Designing a minibinder against an actinomycete TIR domain

How can a small protein grip a surface that mixes flat, alanine-rich helix with exposed charges of both signs? This site on an actinomycete TIR domain-containing protein offers little greasy bulk to bury, and its charged groups are already well served by water. All structures and changes in binding described here are computational predictions, not measurements.

The target: MEQPAEASIFLSWCHGDLAAKEALLSHLHLGTLAGVRIAWWEDSHLLLGADWRRQILARLAACDYGLLLLSPGFFASRFILDEELPRLLGPDADKVLPVMLKRVPLDGSRDLHGLDTRQIFTGSGGRCFTETRGAGRERFALDLTTAIRHRVLSDAA

The starting binder, 84 residues long: SRSRARLAAKRLARMTPEQRQEWKEQKIEAFEVFAEMGNFDELSRALSATLSSPLVLAALRKYYSPEEYERIMAAVRAYRRAMQ

In silico complex, binder last:
């Protein structure tokens, strides 16, 4: 009898990327993955009337992974760079699941805060999510789901 | 859960003592925040991951200072009161 591998995932994204983030999440279905059970958190889950910064920092400390939706806006966000990344990259960089939501240059012209030495998820042909259309968006999300499942199962072994 | 406990053990094994202390403080702060805000679903998940490791459970008093231990137990008591 095999219990599912459990993982808590914090979603890190720039609010300027709302449309792209919503489009990706509309295809991303993590609730029915064989062998894993994923608890998902994003800022729409903030409790009314409570200190939002303290809630975010507690979730960053408590999560097993941060799913990072990379974009130029992501790397321009002071809260992400100053508060989220240090807690997710910390002394152990195994906590990050970086995804190319929008095209970000990987040629060294932009400081990617160490993420450029990681395997960043891209779609077919190295496309970022916003370079996909139609059925390609569904394929991007399916392949991303598979990669997340593989990472969680691999770490649980 | 056992899978989360194994992940935590692997990560802790790669840390320096200073990094482990920072990790402990961040976890305790998260327990306190979840308890203060009444976010008991998140508190339960966080406590289960911390307390399900046999190494953590066996060494709880040895691994945590008396102050750290009391902060954890305060969060545990808040959770227990909420579940009554």
């Amino acid at each position: 009898m095999e219990q599912p591998a459990e993982a808590s995932i914090f979603l890190s994204w720039c609010h300027g990327d709302l449309a792209a983030k919503e489009a990706l999440l509309s295809h991303l279905h993590l609730g029915t993955l064989a062998g894993v059970r994923i608890a998902w958190w994003e800022d729409s889950h903030l409790l009314l009337g409570a200190d939002w910064r303290r809630q975010i920092l507690a979730r960053l400390a408590a999560c097993d992974y941060g799913l990072l939706l990379l974009s130029p806006g992501f790397f321009a966000s002071r809260f992400i760079l100053d508060e989220e990344l240090p807690r997710l990259l910390g002394p152990d960089a195994d906590k990050v699941l970086p995804v190319m939501l929008k095209r970000v240059p990987l040629d060294g012209s932009r400081d990617l805060h160490g993420l450029d030495t990681r395997q960043i998820f891209t779609g077919s042909g190295g496309r970022c999510f916003t370079e996909t259309r139609g059925a390609g968006r569904e394929r991007f999300a399916l392949d991303l789901t598979t990669a997340i499942r593989h990472r969680v199962l691999s770490d649980a072994a | 859960s056992r899978s989360r406990a194994r992940l935590a053990a692997k990560r802790l094994a790669r840390m320096t003592p200073e990094q482990r202390q920072e990790w402990k403080e961040q976890k305790i702060e998260a327990f306190e925040v979840f308890a203060e805000m009444g976010n008991f679903d998140e508190l339960s998940r966080a406590l289960s991951a911390t307390l399900s490791s046999p190494l953590v459970l066996a060494a709880l008093r040895k691994y945590y200072s008396p102050e750290e231990y009391e902060r954890i137990m305060a969060a545990v008591r808040a959770y227990r009161r909420a579940m009554q």

Each step makes several swaps in the best binder so far, the incumbent, which is initially the starting design.

Step 1 swaps arginine 4 to lysine, leucine 7 to methionine and glutamate 36 to aspartate. Binder Arg4 pairs with target Asp64 and hydrogen-bonds to the target's Ala62 backbone, Leu7 rests on target Asp64, Tyr65 and Asp155, and Glu36 pairs with target Arg54. The modelled interface deteriorates. The salt bridges and position 7's packing survive, but Lys4 loses the backbone bond, perhaps because lysine lacks arginine's broad guanidinium group.

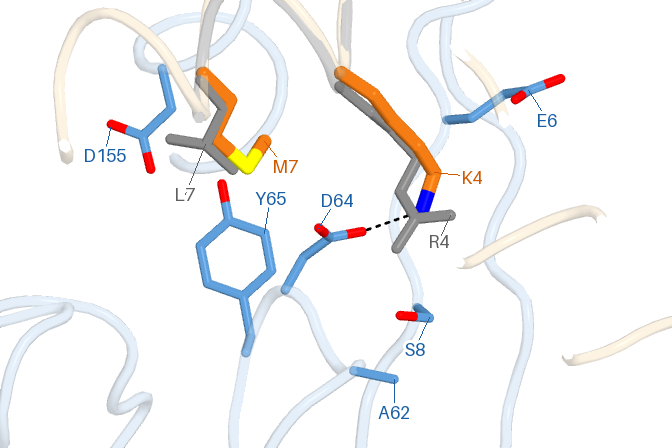
Arginine 4 to lysine and leucine 7 to methionine near target Glu6, Asp64 and Tyr65, with old side chains gray, new ones orange and target residues blue. Each close-up shows one of several predicted models, with close polar atoms joined by dashes; a bond that most other predictions lack is treated as absent in the text.

Step 2 swaps serine 3 to aspartate, arginine 6 to alanine and glutamine 19 to isoleucine. The old residues respectively hydrogen-bond to the target's Glu6 backbone, hydrogen-bond to its Ala156 backbone and touch its Pro91. The change is predicted to weaken binding. Ile19 still reaches the proline, but Asp3 and Ala6 make no lasting contact, probably loosening the binder's first helix.

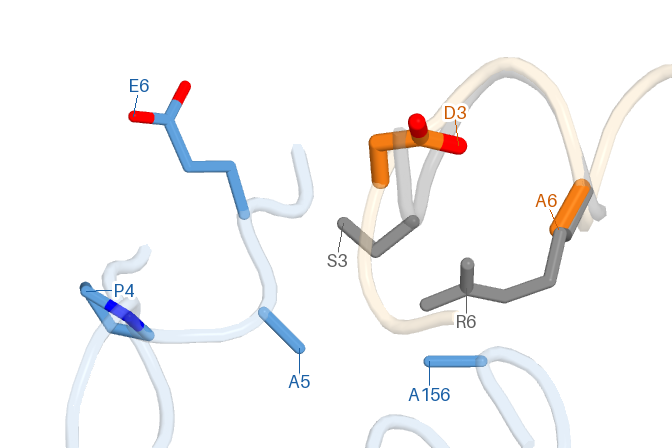
Serine 3 to aspartate and arginine 6 to alanine near target Ala5, Glu6 and Ala156.

Step 3 combines arginine 4 to asparagine, leucine 7 to methionine and arginine 14 to glutamate. Arg4 and Leu7 both meet target Asp64, while Arg14 pairs with target Asp92 and Asp94. The variant underperforms badly in silico. No reliable bound arrangement emerges, plausibly because two positive charges vanish and a negative one arrives beside acidic partners.

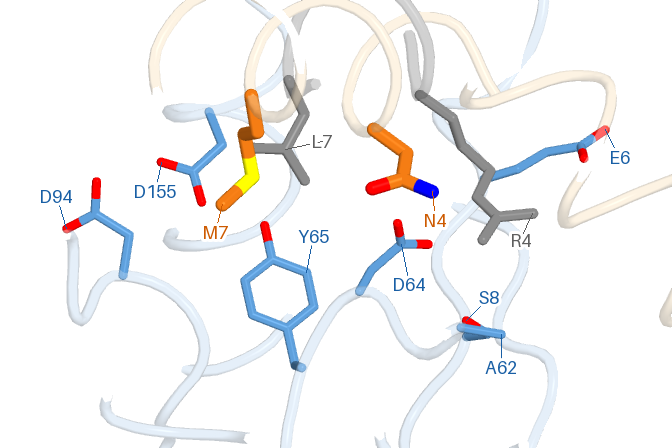
Arginine 4 to asparagine and leucine 7 to methionine near target Asp64 and Tyr65.

Step 4 swaps arginine 2 to serine, arginine 11 to asparagine and valine 33 to isoleucine. Arg2 has no lasting contact, Arg11 hydrogen-bonds to the backbone of target Asp64 and Asp94, and Val33 lies against target Arg54 and Ala58. The modelled interface deteriorates sharply, leaving the binder's placement uncertain. Asparagine may be too short to replace Arg11, though no swap is isolated.

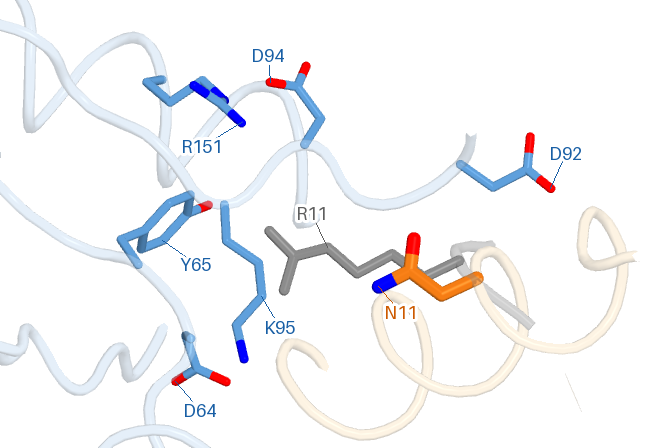
Arginine 11 to asparagine near target Asp64, Asp94 and Lys95.

In step 5, arginine 6 to asparagine accompanies phenylalanine 34 to tyrosine. Arg6 reaches target Ala156, and Phe34 covers target Ala58, Arg59 and Ala62. The pair is predicted to be strongly deleterious, and no trustworthy complex forms. Tyrosine's hydroxyl may be hard to accommodate against alanines, and asparagine may fall short of Ala156.

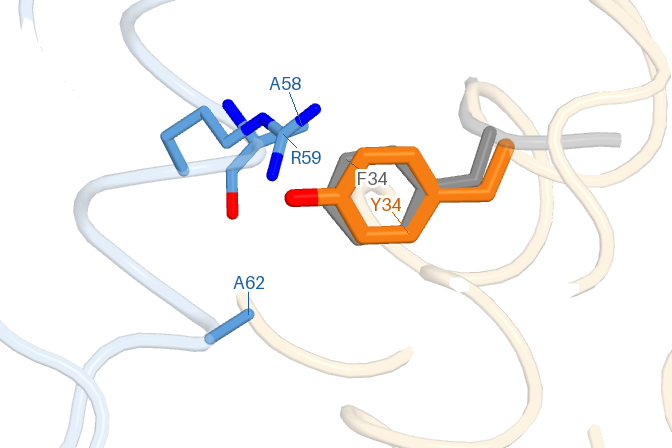
Phenylalanine 34 to tyrosine near target Ala58, Arg59 and Ala62.

Step 6 swaps arginine 4 to lysine and arginine 6 to glutamate, altering the partners of target Asp64 and Ala156. This is predicted to weaken binding greatly, with no dependable docking. Lys4 still allowed a complex in step 1, so suspicion falls on the glutamate, which cannot donate a hydrogen bond to a backbone carbonyl.

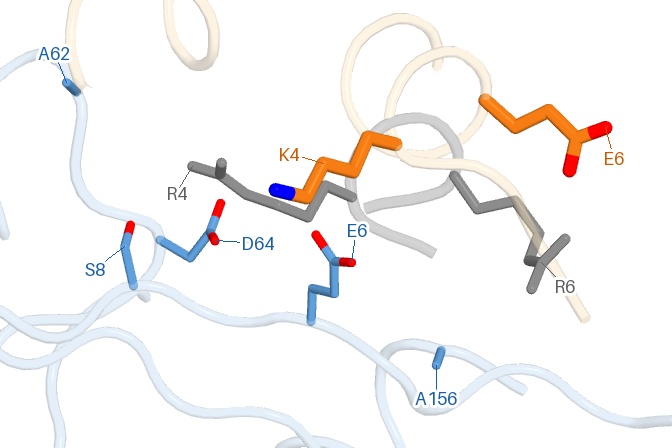
Arginine 4 to lysine and arginine 6 to glutamate near target Asp64 and Ala156.

Step 7 swaps arginine 6 to lysine and leucine 7 to arginine, at the contacts with target Ala156 and Tyr65. The variant underperforms in silico. Arg7 keeps the packing and adds a salt bridge to target Asp64 and a bond to the target's Glu6 backbone, while Lys6 only grazes Ala156. The new polar contacts may not repay that loss and the cost of stripping water from a charge.

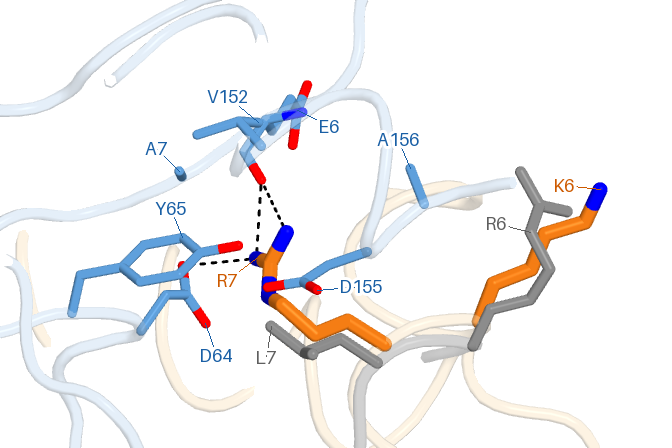
Leucine 7 to arginine and arginine 6 to lysine near target Asp64, Tyr65 and Ala156.

Step 8 makes leucine 7 to isoleucine and arginine 11 to asparagine, where both old residues contact target Asp64. The modelled interface deteriorates severely, and the binder finds no convincing position. Asn11 recurs from step 4, which strengthens the case against it, although isoleucine's branching may also fit poorly.

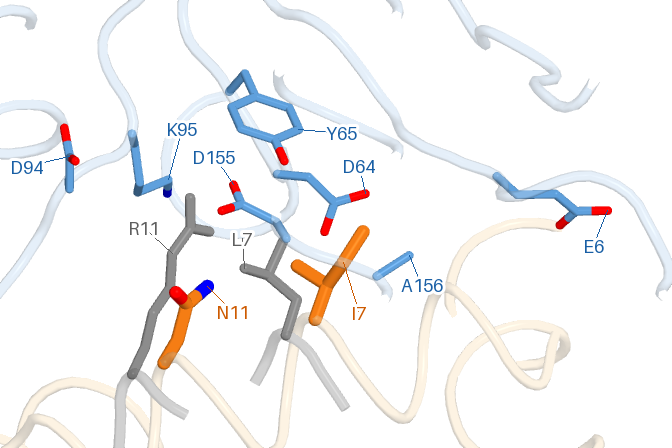
Leucine 7 to isoleucine and arginine 11 to asparagine near target Asp64, Tyr65 and Asp94.

Step 9 swaps lysine 10 to arginine, valine 33 to aspartate and glutamate 42 to asparagine. Lys10 hydrogen-bonds to the backbone of target Asp155 and Ala157, Val33 touches target Ala58, and Glu42 pairs with target Arg59. The set is predicted to be highly deleterious. Without a credible complex, one can only suspect the charge placed against alanine or the removed salt bridge.

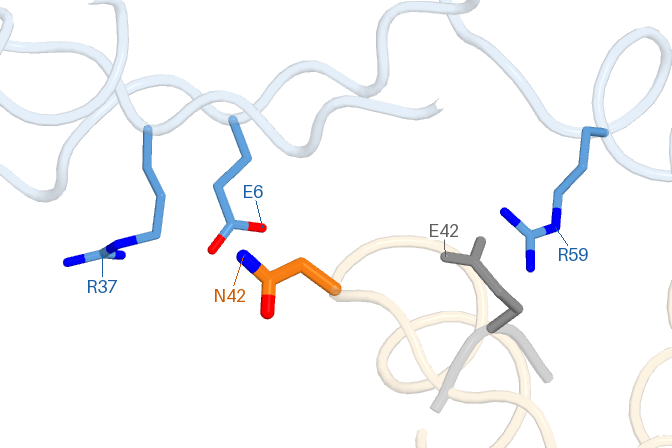
Glutamate 42 to asparagine near target Arg59, overlaid on the earlier design's pose.

Step 10 pairs lysine 10 to alanine with valine 33 to glutamate, changing contacts with the target's C-terminus and its Ala58. The variant falls far behind the incumbent in silico and docks unreliably. Alanine cannot supply lysine's hydrogen bonds, and glutamate may suit the nonpolar contact poorly despite target Arg54 nearby.

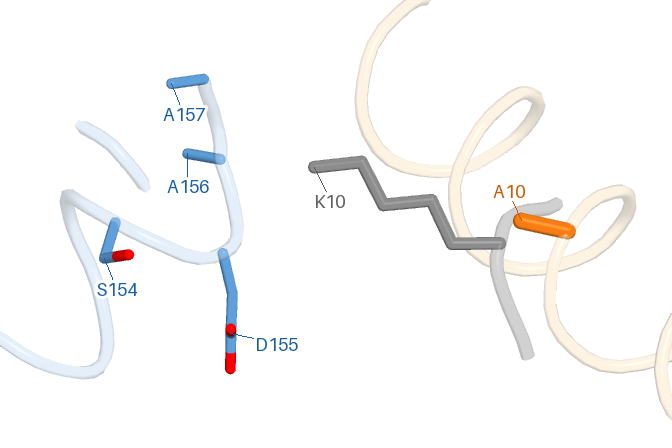
Lysine 10 to alanine near target Asp155 and Ala157, overlaid on the earlier design's pose.

Step 11 swaps arginine 11 to lysine, valine 33 to leucine and glutamate 36 to aspartate. Arg11 bonds to the backbone at target Asp64 and Asp94, and the other two meet target Arg54. The changes are predicted to weaken binding drastically, leaving no well-defined complex. All three preserve charge, so shape and hydrogen-bond geometry probably matter too.

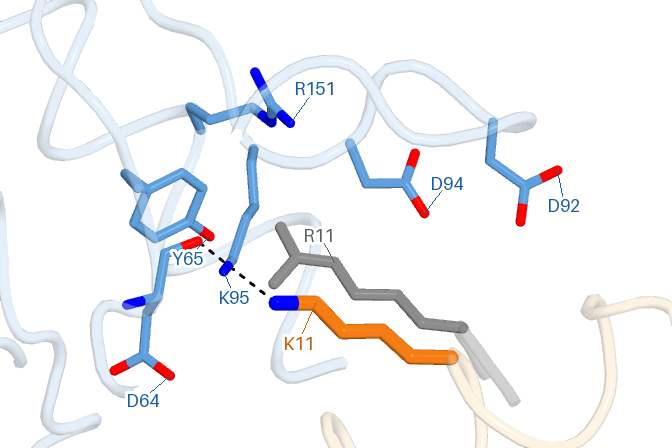
Arginine 11 to lysine near target Asp64, Asp92 and Asp94.

Step 12 brings lysine 27 to threonine and valine 33 to tryptophan. Lys27 brushes target Ala61 and Ala62, and Val33 sits on target Arg54 and Ala58. The modelled interface deteriorates greatly, and the docking becomes uncertain. An indole may be too bulky between closely packed helices.

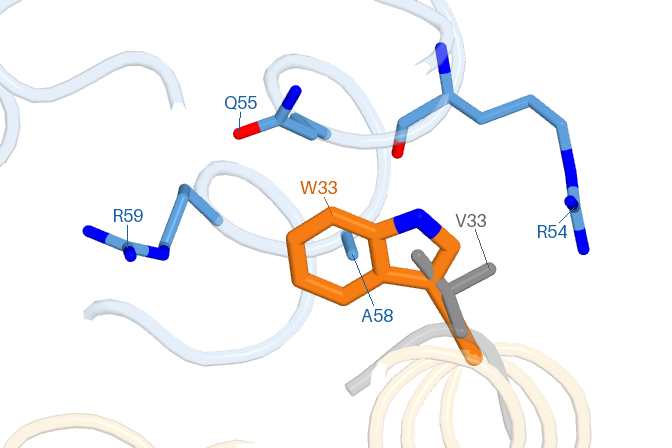
Valine 33 to tryptophan near target Arg54 and Ala58, overlaid on the earlier design's pose.

Step 13 swaps arginine 4 to methionine and valine 33 to glutamate, the partners of target Asp64 and Ala58. The result is predicted to be severely deleterious, with no reliable placement. Methionine cannot form a salt bridge, and Glu33 may again be charged where a nonpolar group fits.

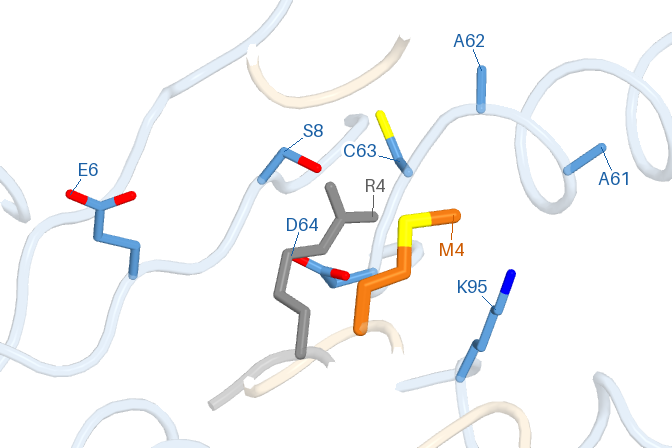
Arginine 4 to methionine near target Glu6, Ala62 and Asp64.

Step 14 swaps asparagine 39 to aspartate, leucine 47 to phenylalanine and arginine 71 to glutamate. Binder Asn39 touches the target's own Leu47, and the other two have no lasting contact. The modelled interface improves, and this variant becomes the incumbent. Asp39 pairs with target Arg59 as binder Glu42 lets go, Phe47 reaches target Ala62, and Glu71 makes no contact. The relocated salt bridge and added nonpolar cover are plausible contributors.

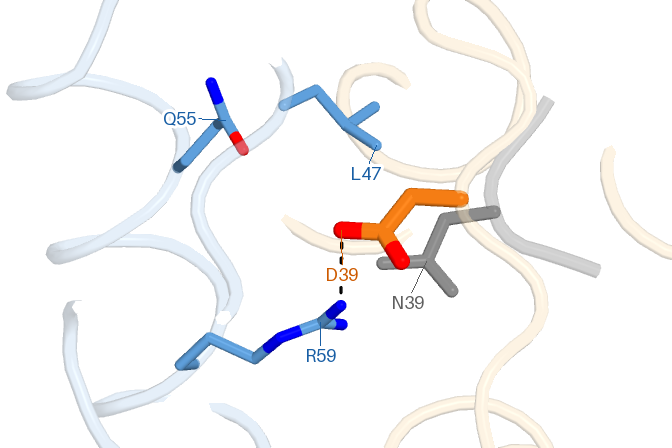
Asparagine 39 to aspartate near target Leu47, Gln55 and Arg59.

Step 15 makes leucine 7 to methionine and alanine 30 to lysine, whose old side chains rest on target Tyr65 and Ala58 respectively. The variant underperforms heavily in silico, yielding no convincing complex. Met7 kept its packing in step 1, so a long, charged lysine in a snug alanine contact is the likelier cause.

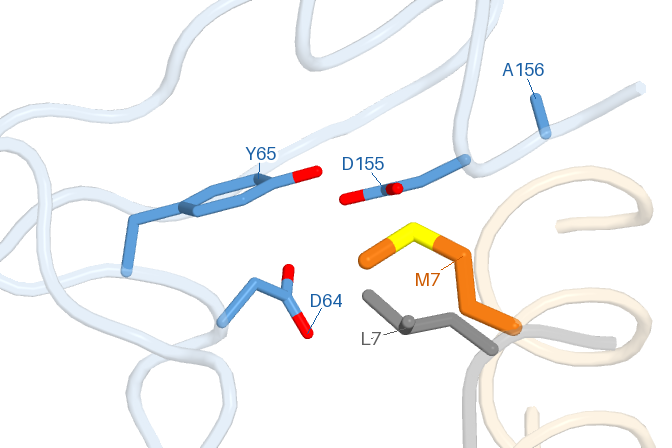
Leucine 7 to methionine near target Asp64, Tyr65 and Asp155.

Step 16 swaps glutamine 21 to arginine and serine 48 to leucine, neither of which holds a target contact. The pair is predicted to be neutral, and the incumbent stays. The new side chains also miss the target, which probably explains why.

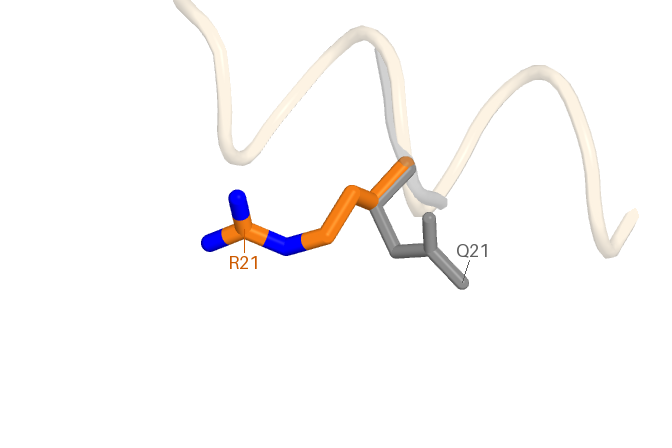
Glutamine 21 to arginine, with no target residue close enough to draw.

Step 17 swaps glutamate 22 to alanine and valine 33 to isoleucine. In the incumbent, Glu22 touches target Pro91, and Val33 touches target Arg54 and Ala58. The change is predicted to strengthen binding, and both swaps are carried forward. The partners are unchanged, so contacts alone do not explain the gain. Isoleucine may fill the space better, and its poor showing in step 4 may reflect its companions there.

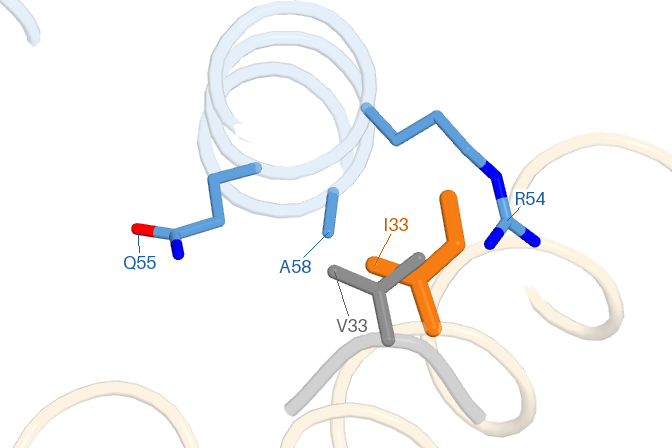
Valine 33 to isoleucine near target Arg54, Gln55 and Ala58.

Step 18 swaps alanine 22 to glutamate, serine 48 to leucine and leucine 51 to phenylalanine. Only Ala22 touches the target, at Pro91. The modelled interface is essentially unchanged, so the incumbent remains. Glu22 keeps the proline contact and the others make none. Restoring glutamate at no evident cost hints that Ile33 drove the previous gain.

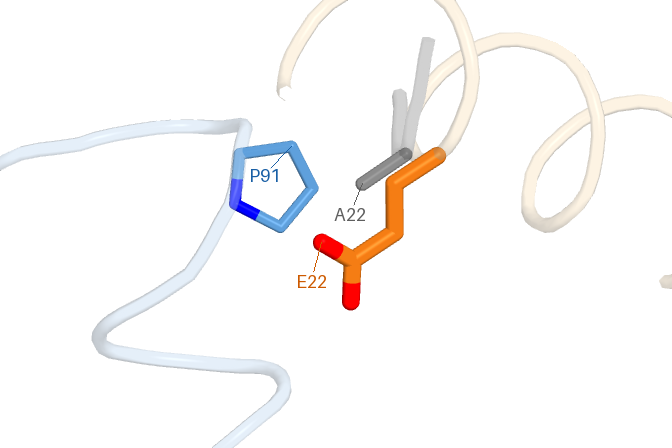
Alanine 22 to glutamate near target Pro91.

The best design comes from step 17 and far outperforms the start in silico, with a confidently predicted interface. It carries Ala22, Ile33, Asp39, Phe47 and Glu71.

Its sequence: SRSRARLAAKRLARMTPEQRQAWKEQKIEAFEIFAEMGDFDELSRAFSATLSSPLVLAALRKYYSPEEYEEIMAAVRAYRRAMQ

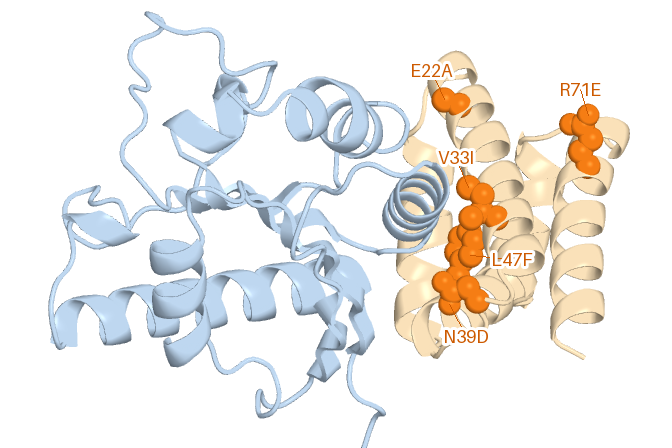
The final complex, with the target pale blue, the binder pale orange and side chains that differ from the start as orange spheres.

The predictions favor a binder with distinct faces. Its first helix should offer Arg4, Arg11 and Arg14 to the target's acidic Glu6, Asp64, Asp92 and Asp94, with Leu7 on target Tyr65, and Arg6 and Lys10 bonding to the target's C-terminal backbone. Against the target's alanine-rich helix, they favor nonpolar side chains of fitting size: small Ala30, branched Ile33, and aromatic Phe34 and Phe47. Around that patch, binder Glu36 should meet target Arg54, and binder Asp39 and Asp41 should meet target Arg59.

Since swaps always came in groups, the warnings are inferences. The predictions disfavor shortening or reversing the first helix's basic side chains, treating lysine and arginine as interchangeable, and putting charge or excess bulk at binder positions 30 and 33.